# Mutating a minibinder against an ArsR/SmtB family metalloregulator

The target is a bacterial metalloregulator, a transcription factor of the ArsR/SmtB family.

Target sequence: MIDQELLQQTVRCLKALSHPTRLGILCLLRDGEKTVCELQERLGCTQSNISQHLSIMRDRNVLTTRKESNQVFYDVKNPELFRVLDVIREVYCDFQAA

Starting binder: SKEEVEKRLELMREYAEALIDFIRTLMAFKYEELQKEVDELENWLDDIIADYKGGKISAEEAIELLMKVIDELLKVLEKVKEAAS

Computed backbone of the complex, before any changes:
């Protein structure tokens, strides 16, 4: 039987990832944490737009933050909760590389 | 309990719907032929929920059928991966 709390968390994560920009953010975080500026530069979107997506992903427990000096670093919160999504990261990252 | 089963059914419905939305997000890039498969699975999902709400099947029966829809959605997701390679 699937744990109901794990299922709820999975649903929240899928909804948070159902946007091209947010999938791009996940792909960029594949090799480690990044600042808002690094993500904005790589994705080519406005700071307001990227900040809105980051907030959605953090509120949905996809991302976590770490503060250092005057910078906020974003990273994936708990990769174990994304075992179902491991395939998704591979597919999406291969898509962007093409 | 009946309440627990109904809660689980609602979560399974939300999971299937989230998978459909996610797969469609991935498919928007290239995979038109897979879109028909997802549309048919969405129709199946809708039929299951209508049958449950109409009293034709129990919550337990609806959950079993939704598990099959989810299994098929996960197979479509794997096809998206293979097409990308």
């Amino acid at each position: 039987m699937i744990d109901q709390e794990l299922l709820q968390q999975t649903v929240r994560c899928l909804k948070a990832l159902s946007h091209p920009t947010r999938l791009g953010i996940l792909c960029l975080l594949r090799d480690g944490e990044k600042t808002v500026c690094e993500l904005q530069e790589r994705l080519g979107c406005t700071q307001s737009n990227i900040s809105q997506h980051l907030s959605i992903m953090r509120d949905r427990n996809v991302l976590t933050t770490r503060k250092e000096s005057n910078q906020v670093f974003y990273d994936v919160k708990n990769p174990e909760l994304f075992r179902v999504l491991d395939v998704i990261r591979e597919v999406y990252c291969d898509f962007q590389a093409a | 309990s009946k309440e627990e089963v109904e809660k689980r059914l609602e979560l399974m419905r939300e999971y299937a719907e989230a998978l459909i939305d996610f797969i469609r997000t991935l498919m928007a890039f290239k995979y038109e032929e897979l879109q028909k498969e997802v549309d048919e699975l969405e129709n199946w999902l809708d039929d299951i929920i209508a049958d449950y709400k109409g009293g034709k099947i129990s919550a337990e029966e609806a959950i079993e059928l939704l598990m099959k829809v989810i299994d098929e959605l996960l197979k479509v997701l794997e096809k998206v991966k293979e097409a990308a390679s």

All structures and changes in binding described here are computed predictions, not measurements.

## Lys30Arg

What happens when arginine replaces Lys30 in a binder loop? The mutation is predicted to be neutral. Lysine has no steady partner, and although arginine reaches target Phe95, that contact brings no evident gain. The starting binder remains the template, the best design so far, on which each candidate is built and against which it is judged.

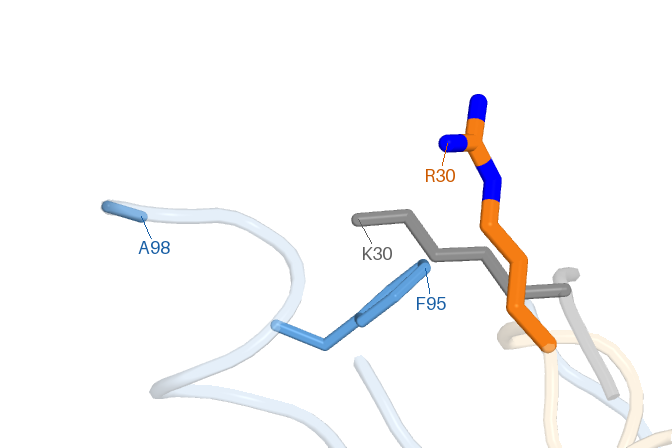
Lys30Arg with target Phe95 and Ala98, showing the old side chain in gray, the new in orange and target residues in blue. In every panel, a dashed line is a polar contact in that particular model; the text goes by what most predictions agree on, which may be fewer bonds.

## Phe22Lys

How does lysine fare in place of Phe22 in the binder's first helix? It is predicted to be deleterious, and the template stays. The phenylalanine ring rests against target Leu14, Leu17 and Ile88. This candidate cannot be placed reliably on the target, but burying a charge among those nonpolar residues is probably costly.

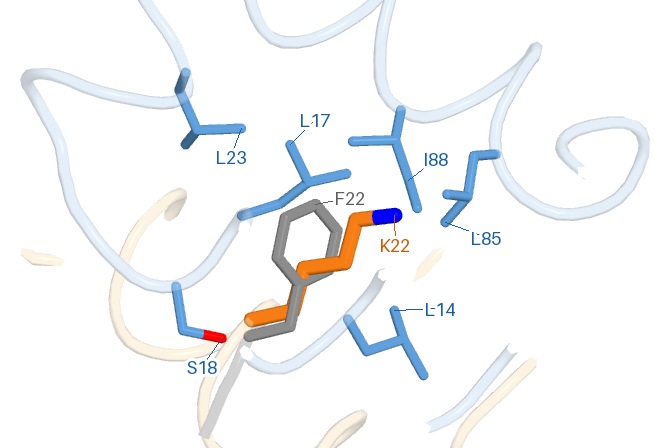
Phe22Lys overlaid on the template's pose, with target Leu14, Leu17, Ser18 and Ile88.

## Lys30Arg/Ile70Ala/Lys81Arg

What if the loop arginine comes with two mutations in the third helix? Together they are predicted to be highly beneficial, and this candidate becomes the template.

Binder Arg30 meets target Phe95, while binder Phe29 leaves target Tyr92 and Phe95. Position 70 has no steady target contact before or after. Binder Lys81 lies against target Val87, Glu90 and Val91, with a salt bridge to Glu90, whereas Arg81 keeps only Val87 in this model. These contacts do not explain the gain, and no single mutation can take the credit.

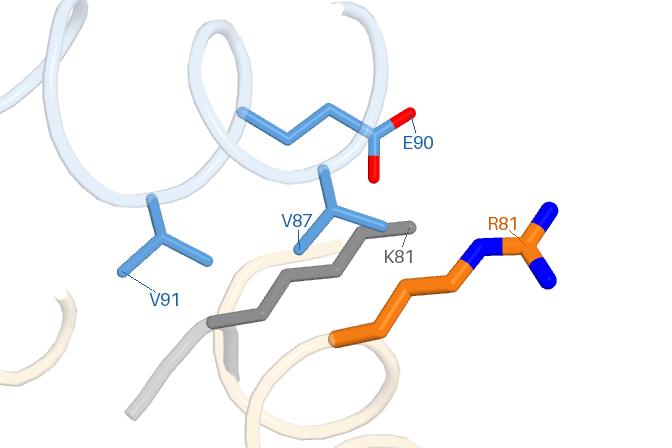
Lys81Arg with target Val87, Glu90 and Val91.

## Thr25Leu/Arg81Tyr/Ala84Asn

What follows from changing Thr25 in the first helix along with Arg81 and Ala84 in the third? The combination is predicted to destabilize the complex greatly and is dropped. In the template, Thr25 nestles against target Ser18, His19, Pro20 and Leu23, while Arg81 and Ala84 meet target Val87 and Val91, respectively. Bulkier replacements may crowd these sites, but the candidate's placement is uncertain and the three effects cannot be separated.

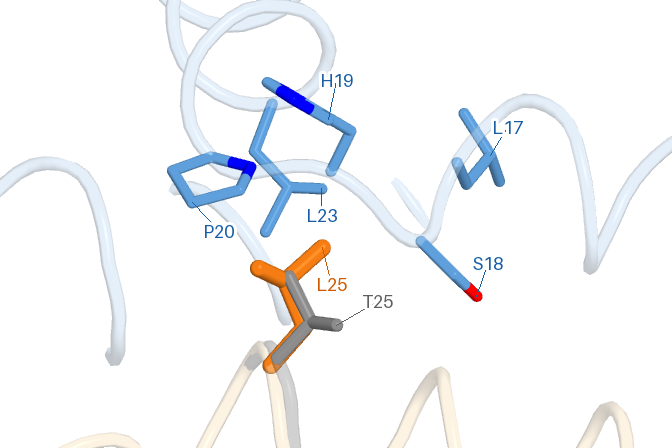
Thr25Leu overlaid on the template's pose, with target Ser18, His19, Pro20 and Leu23.

## Glu14Phe

What does an aromatic ring do in place of Glu14 in the first helix? It is predicted to be very harmful and is not kept. Glutamate grazes target Val11 and Lys15, and phenylalanine grazes only Val11. Attraction to the positive lysine may be lost, though such light contacts hardly explain so large an effect.

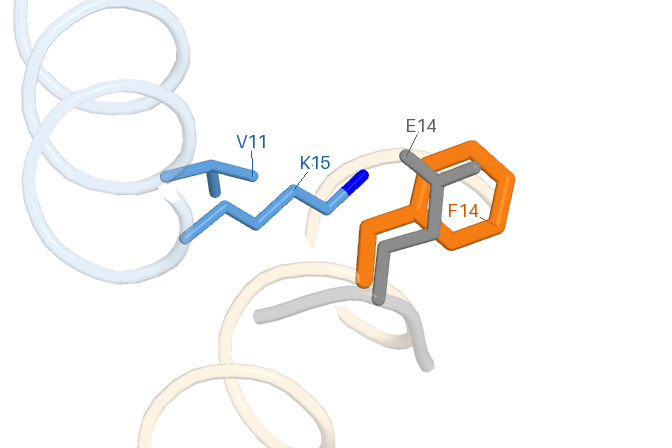
Glu14Phe with target Val11 and Lys15.

## Ser85Gln

Does it matter if the binder ends in glutamine instead of serine? The mutation is predicted to be helpful and joins the template. Serine makes no lasting contact, whereas glutamine just reaches target Glu90. Its longer polar side chain may suit that charged neighbor, although the contact is marginal.

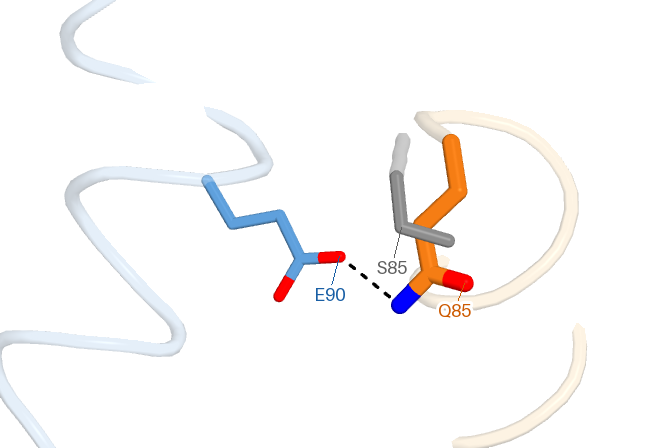
Ser85Gln with target Glu90.

## Phe29Gly

What comes of removing the side chain of Phe29 in the binder loop? This is predicted to stabilize the complex, and Gly29 is carried forward. Phe29 no longer holds a steady target contact in the template, and glycine adds none, so contacts offer no explanation. Glycine's flexibility might let the loop settle more comfortably.

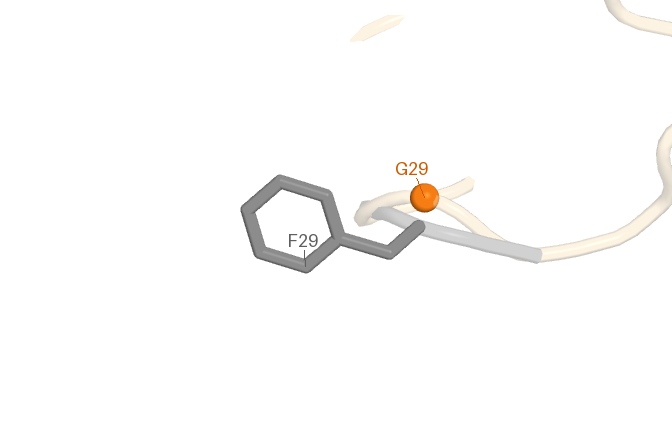
Close-up of Phe29Gly, with no target residue near enough to draw.

## Tyr15Ala

How does the first helix respond when Tyr15 is trimmed to alanine? The candidate is expected to be a much weaker binder and is set aside. Tyrosine spans target Leu7, Thr10, Val11 and Leu14, while alanine reaches only Leu7. Binder Leu19 also loses target Leu14, and binder Leu26 loses target Val91, suggesting that the ring helps seat the whole helix.

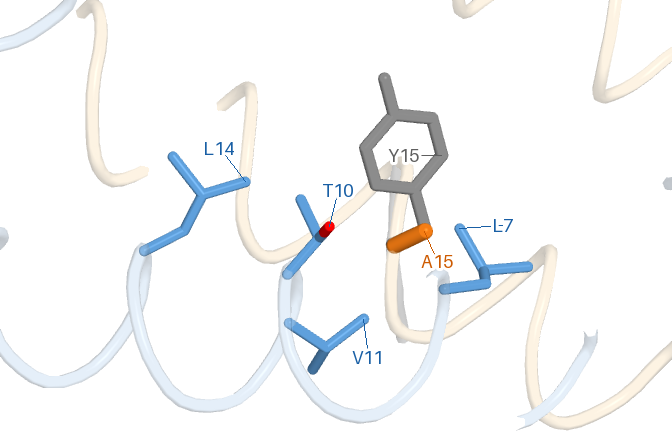
Tyr15Ala with target Leu7, Thr10, Val11 and Leu14.

## Leu26Val

What is the effect of valine in place of Leu26 in the first helix? It is predicted to be strongly deleterious, so leucine stays. Leucine touches target Ile88 and Val91, but the shorter valine keeps only Val91. Binder Arg30 also loses a hydrogen bond to the target Val91 backbone, and binder Arg81 parts from target Val87. Reach and shape seem to matter here as well as hydrophobicity.

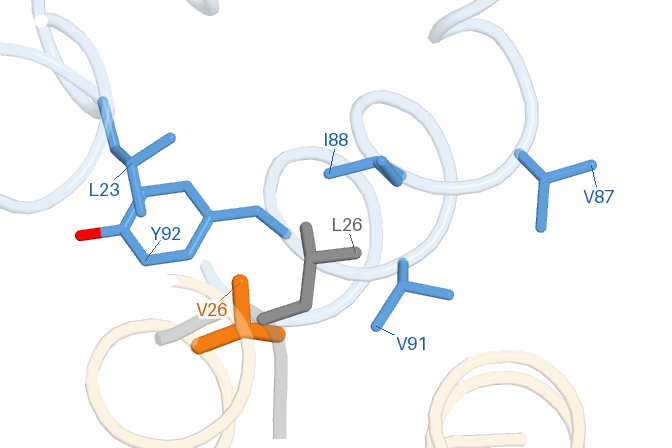
Leu26Val with target Val87, Ile88, Val91 and Tyr92.

## Leu11His

How does histidine compare with Leu11 in the first helix? The swap is predicted to be harmless but no improvement, leaving the template unchanged. Leucine lies against target Gln4, Leu7 and Gln8. Histidine keeps Gln8 and hydrogen-bonds to Gln4, which may offset losing the nonpolar contact with Leu7.

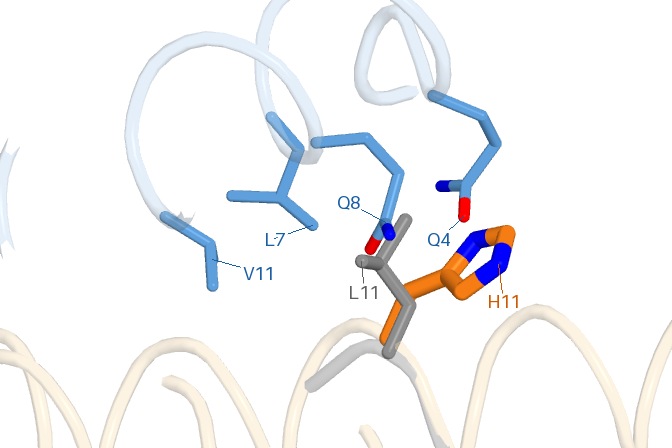
Leu11His with target Gln4, Leu7, Gln8 and Val11.

## Arg81Ala

What if Arg81 in the third helix becomes alanine? The mutation is predicted to destabilize the complex severely and is not adopted. In the current template, arginine leans on target Val87 and forms a salt bridge with target Glu90. Alanine only brushes target Val91, with which binder Leu26 loses contact. A long, positive side chain probably serves the nonpolar and acidic neighbors at once.

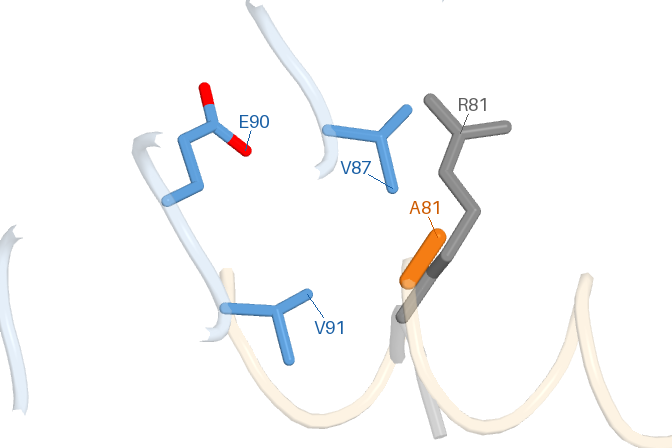
Arg81Ala with target Val87, Glu90 and Val91.

## Ala18Gly

What changes when Ala18 in the first helix gives up its methyl group? The candidate is expected to be a weaker binder, so alanine remains. Alanine fits against target Leu14, whereas glycine only skims target Leu14 and Ser18. Target Val11 gains contact with binder Glu14 but loses binder Tyr15. Looser packing and glycine's low helix propensity could both contribute.

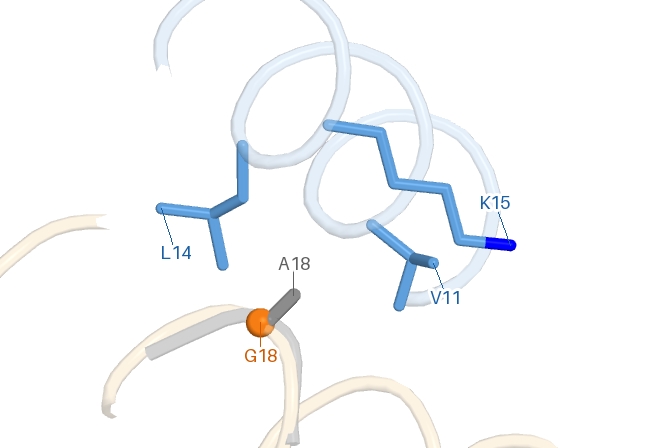
Ala18Gly with target Val11, Leu14 and Lys15.

## Leu11Arg

How does arginine fare at binder position 11? It is predicted to be very harmful, and the template keeps leucine. Of the target partners Gln4, Leu7 and Gln8, arginine retains only Gln4, although binder Glu14 picks up target Val11. Histidine also loses Leu7 without penalty, so arginine's length, charge or lack of a compensating hydrogen bond is a likelier cause.

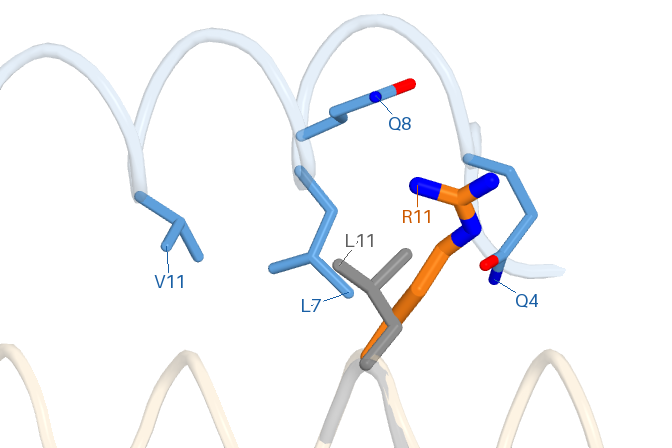
Leu11Arg with target Gln4, Leu7, Gln8 and Val11.

## Ala18Leu

What happens when binder Ala18 grows into leucine? The mutation is predicted to be highly deleterious and is discarded. Alanine sits directly against target Leu14, and no dependable arrangement emerges for leucine, which may be too large. Taken with the glycine result, this suggests a space suited to a methyl group.

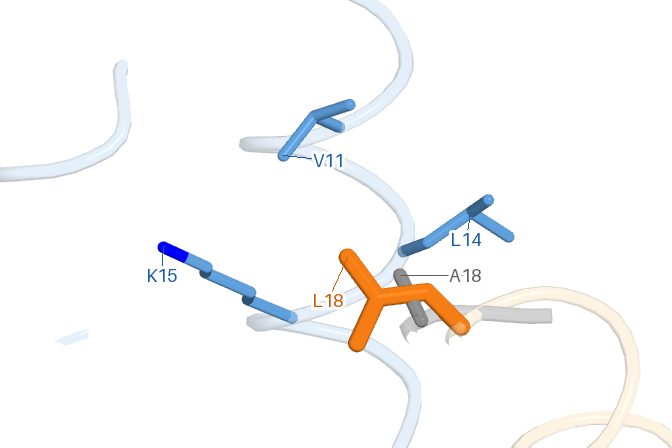
Ala18Leu with target Val11, Leu14 and Lys15.

## Phe22Gln

What does an uncharged polar side chain do at binder position 22? With glutamine, the candidate is expected to be a far weaker binder, and phenylalanine stays.

The template's Phe22 contacts target Leu14, Leu17 and Ile88 and makes a backbone hydrogen bond to target Ser18. Glutamine loses Leu14, keeps Leu17 and Ile88, and hydrogen-bonds to Ser18 and the backbone of Leu17 and Ser18. Binder Arg8, Leu26 and Leu77 gain contacts, but binder Thr25 loses target Ser18, His19 and Leu23. As with lysine, a polar group appears to be a poor substitute for the ring.

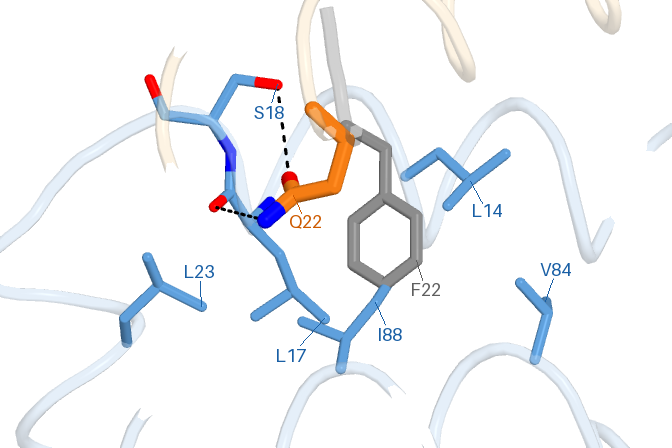
Phe22Gln with target Leu14, Leu17, Ser18 and Ile88.

## Arg30Pro

How does the binder loop respond to proline at position 30? This is predicted to destabilize the complex greatly, so the template stands. Arginine hydrogen-bonds to the target Val91 backbone and rests on target Phe95, while proline has no steady partner. Binder Leu26 and Leu77 gain contacts, and binder Arg81 shifts its packing from target Val87 to Glu90. Since lysine also lacks steady contacts yet matches arginine in the starting binder, proline's rigid backbone may be the larger problem.

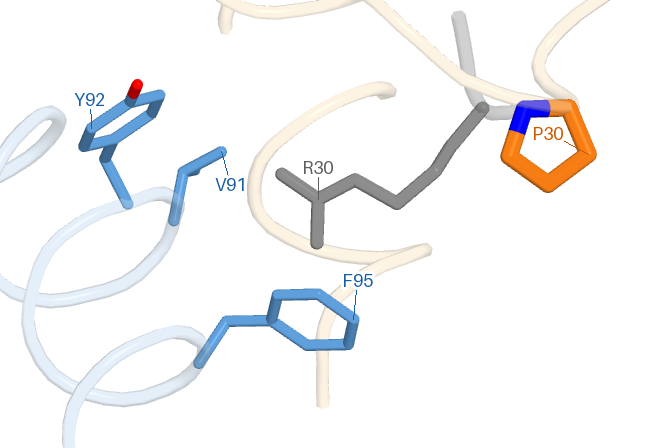
Arg30Pro with target Val91, Tyr92 and Phe95.

## Lys30Arg/Ile70Ala/Lys81Arg/Ser85Gln/Phe29Gly

The best design overall carries these five mutations and is expected to be a much stronger binder than the start, with a confidently modelled interface.

Final sequence: SKEEVEKRLELMREYAEALIDFIRTLMAGRYEELQKEVDELENWLDDIIADYKGGKISAEEAIELLMKVADELLKVLEKVREAAQ

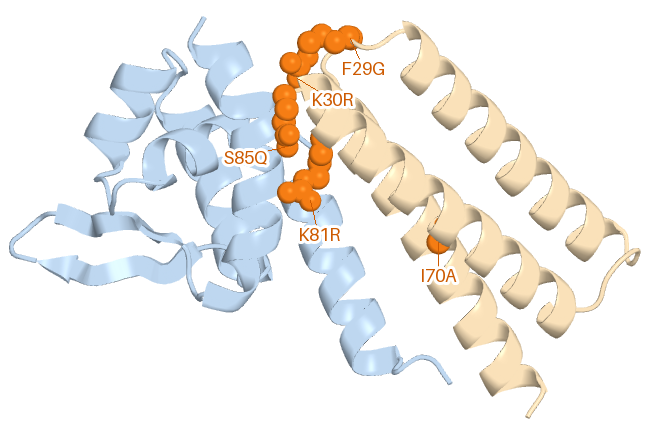
The final complex, with the target in pale blue, the binder in pale orange and side chains that differ from the start as orange spheres.

## What this target wants from a binder

The predictions favor a largely nonpolar face on the binder's first helix. Aromatic Tyr15 covers target Leu7, Thr10, Val11 and Leu14, while Phe22 fits against target Leu14, Leu17 and Ile88. Binder position 18 suits a small alanine, and position 26 suits leucine's reach toward target Ile88 and Val91. Position 11 accepts leucine or histidine. Binder Leu19 and Thr25 also line the interface, though neither is tested alone.

Elsewhere on the binder, the models favor a long, positive residue at 81 beside target Val87 and Glu90, glycine at 29 ahead of Arg30, and glutamine at 85. They disfavor polar residues at 22, shorter side chains at 15, 26 or 81, glycine or leucine at 18, arginine at 11, phenylalanine at 14 and proline at 30.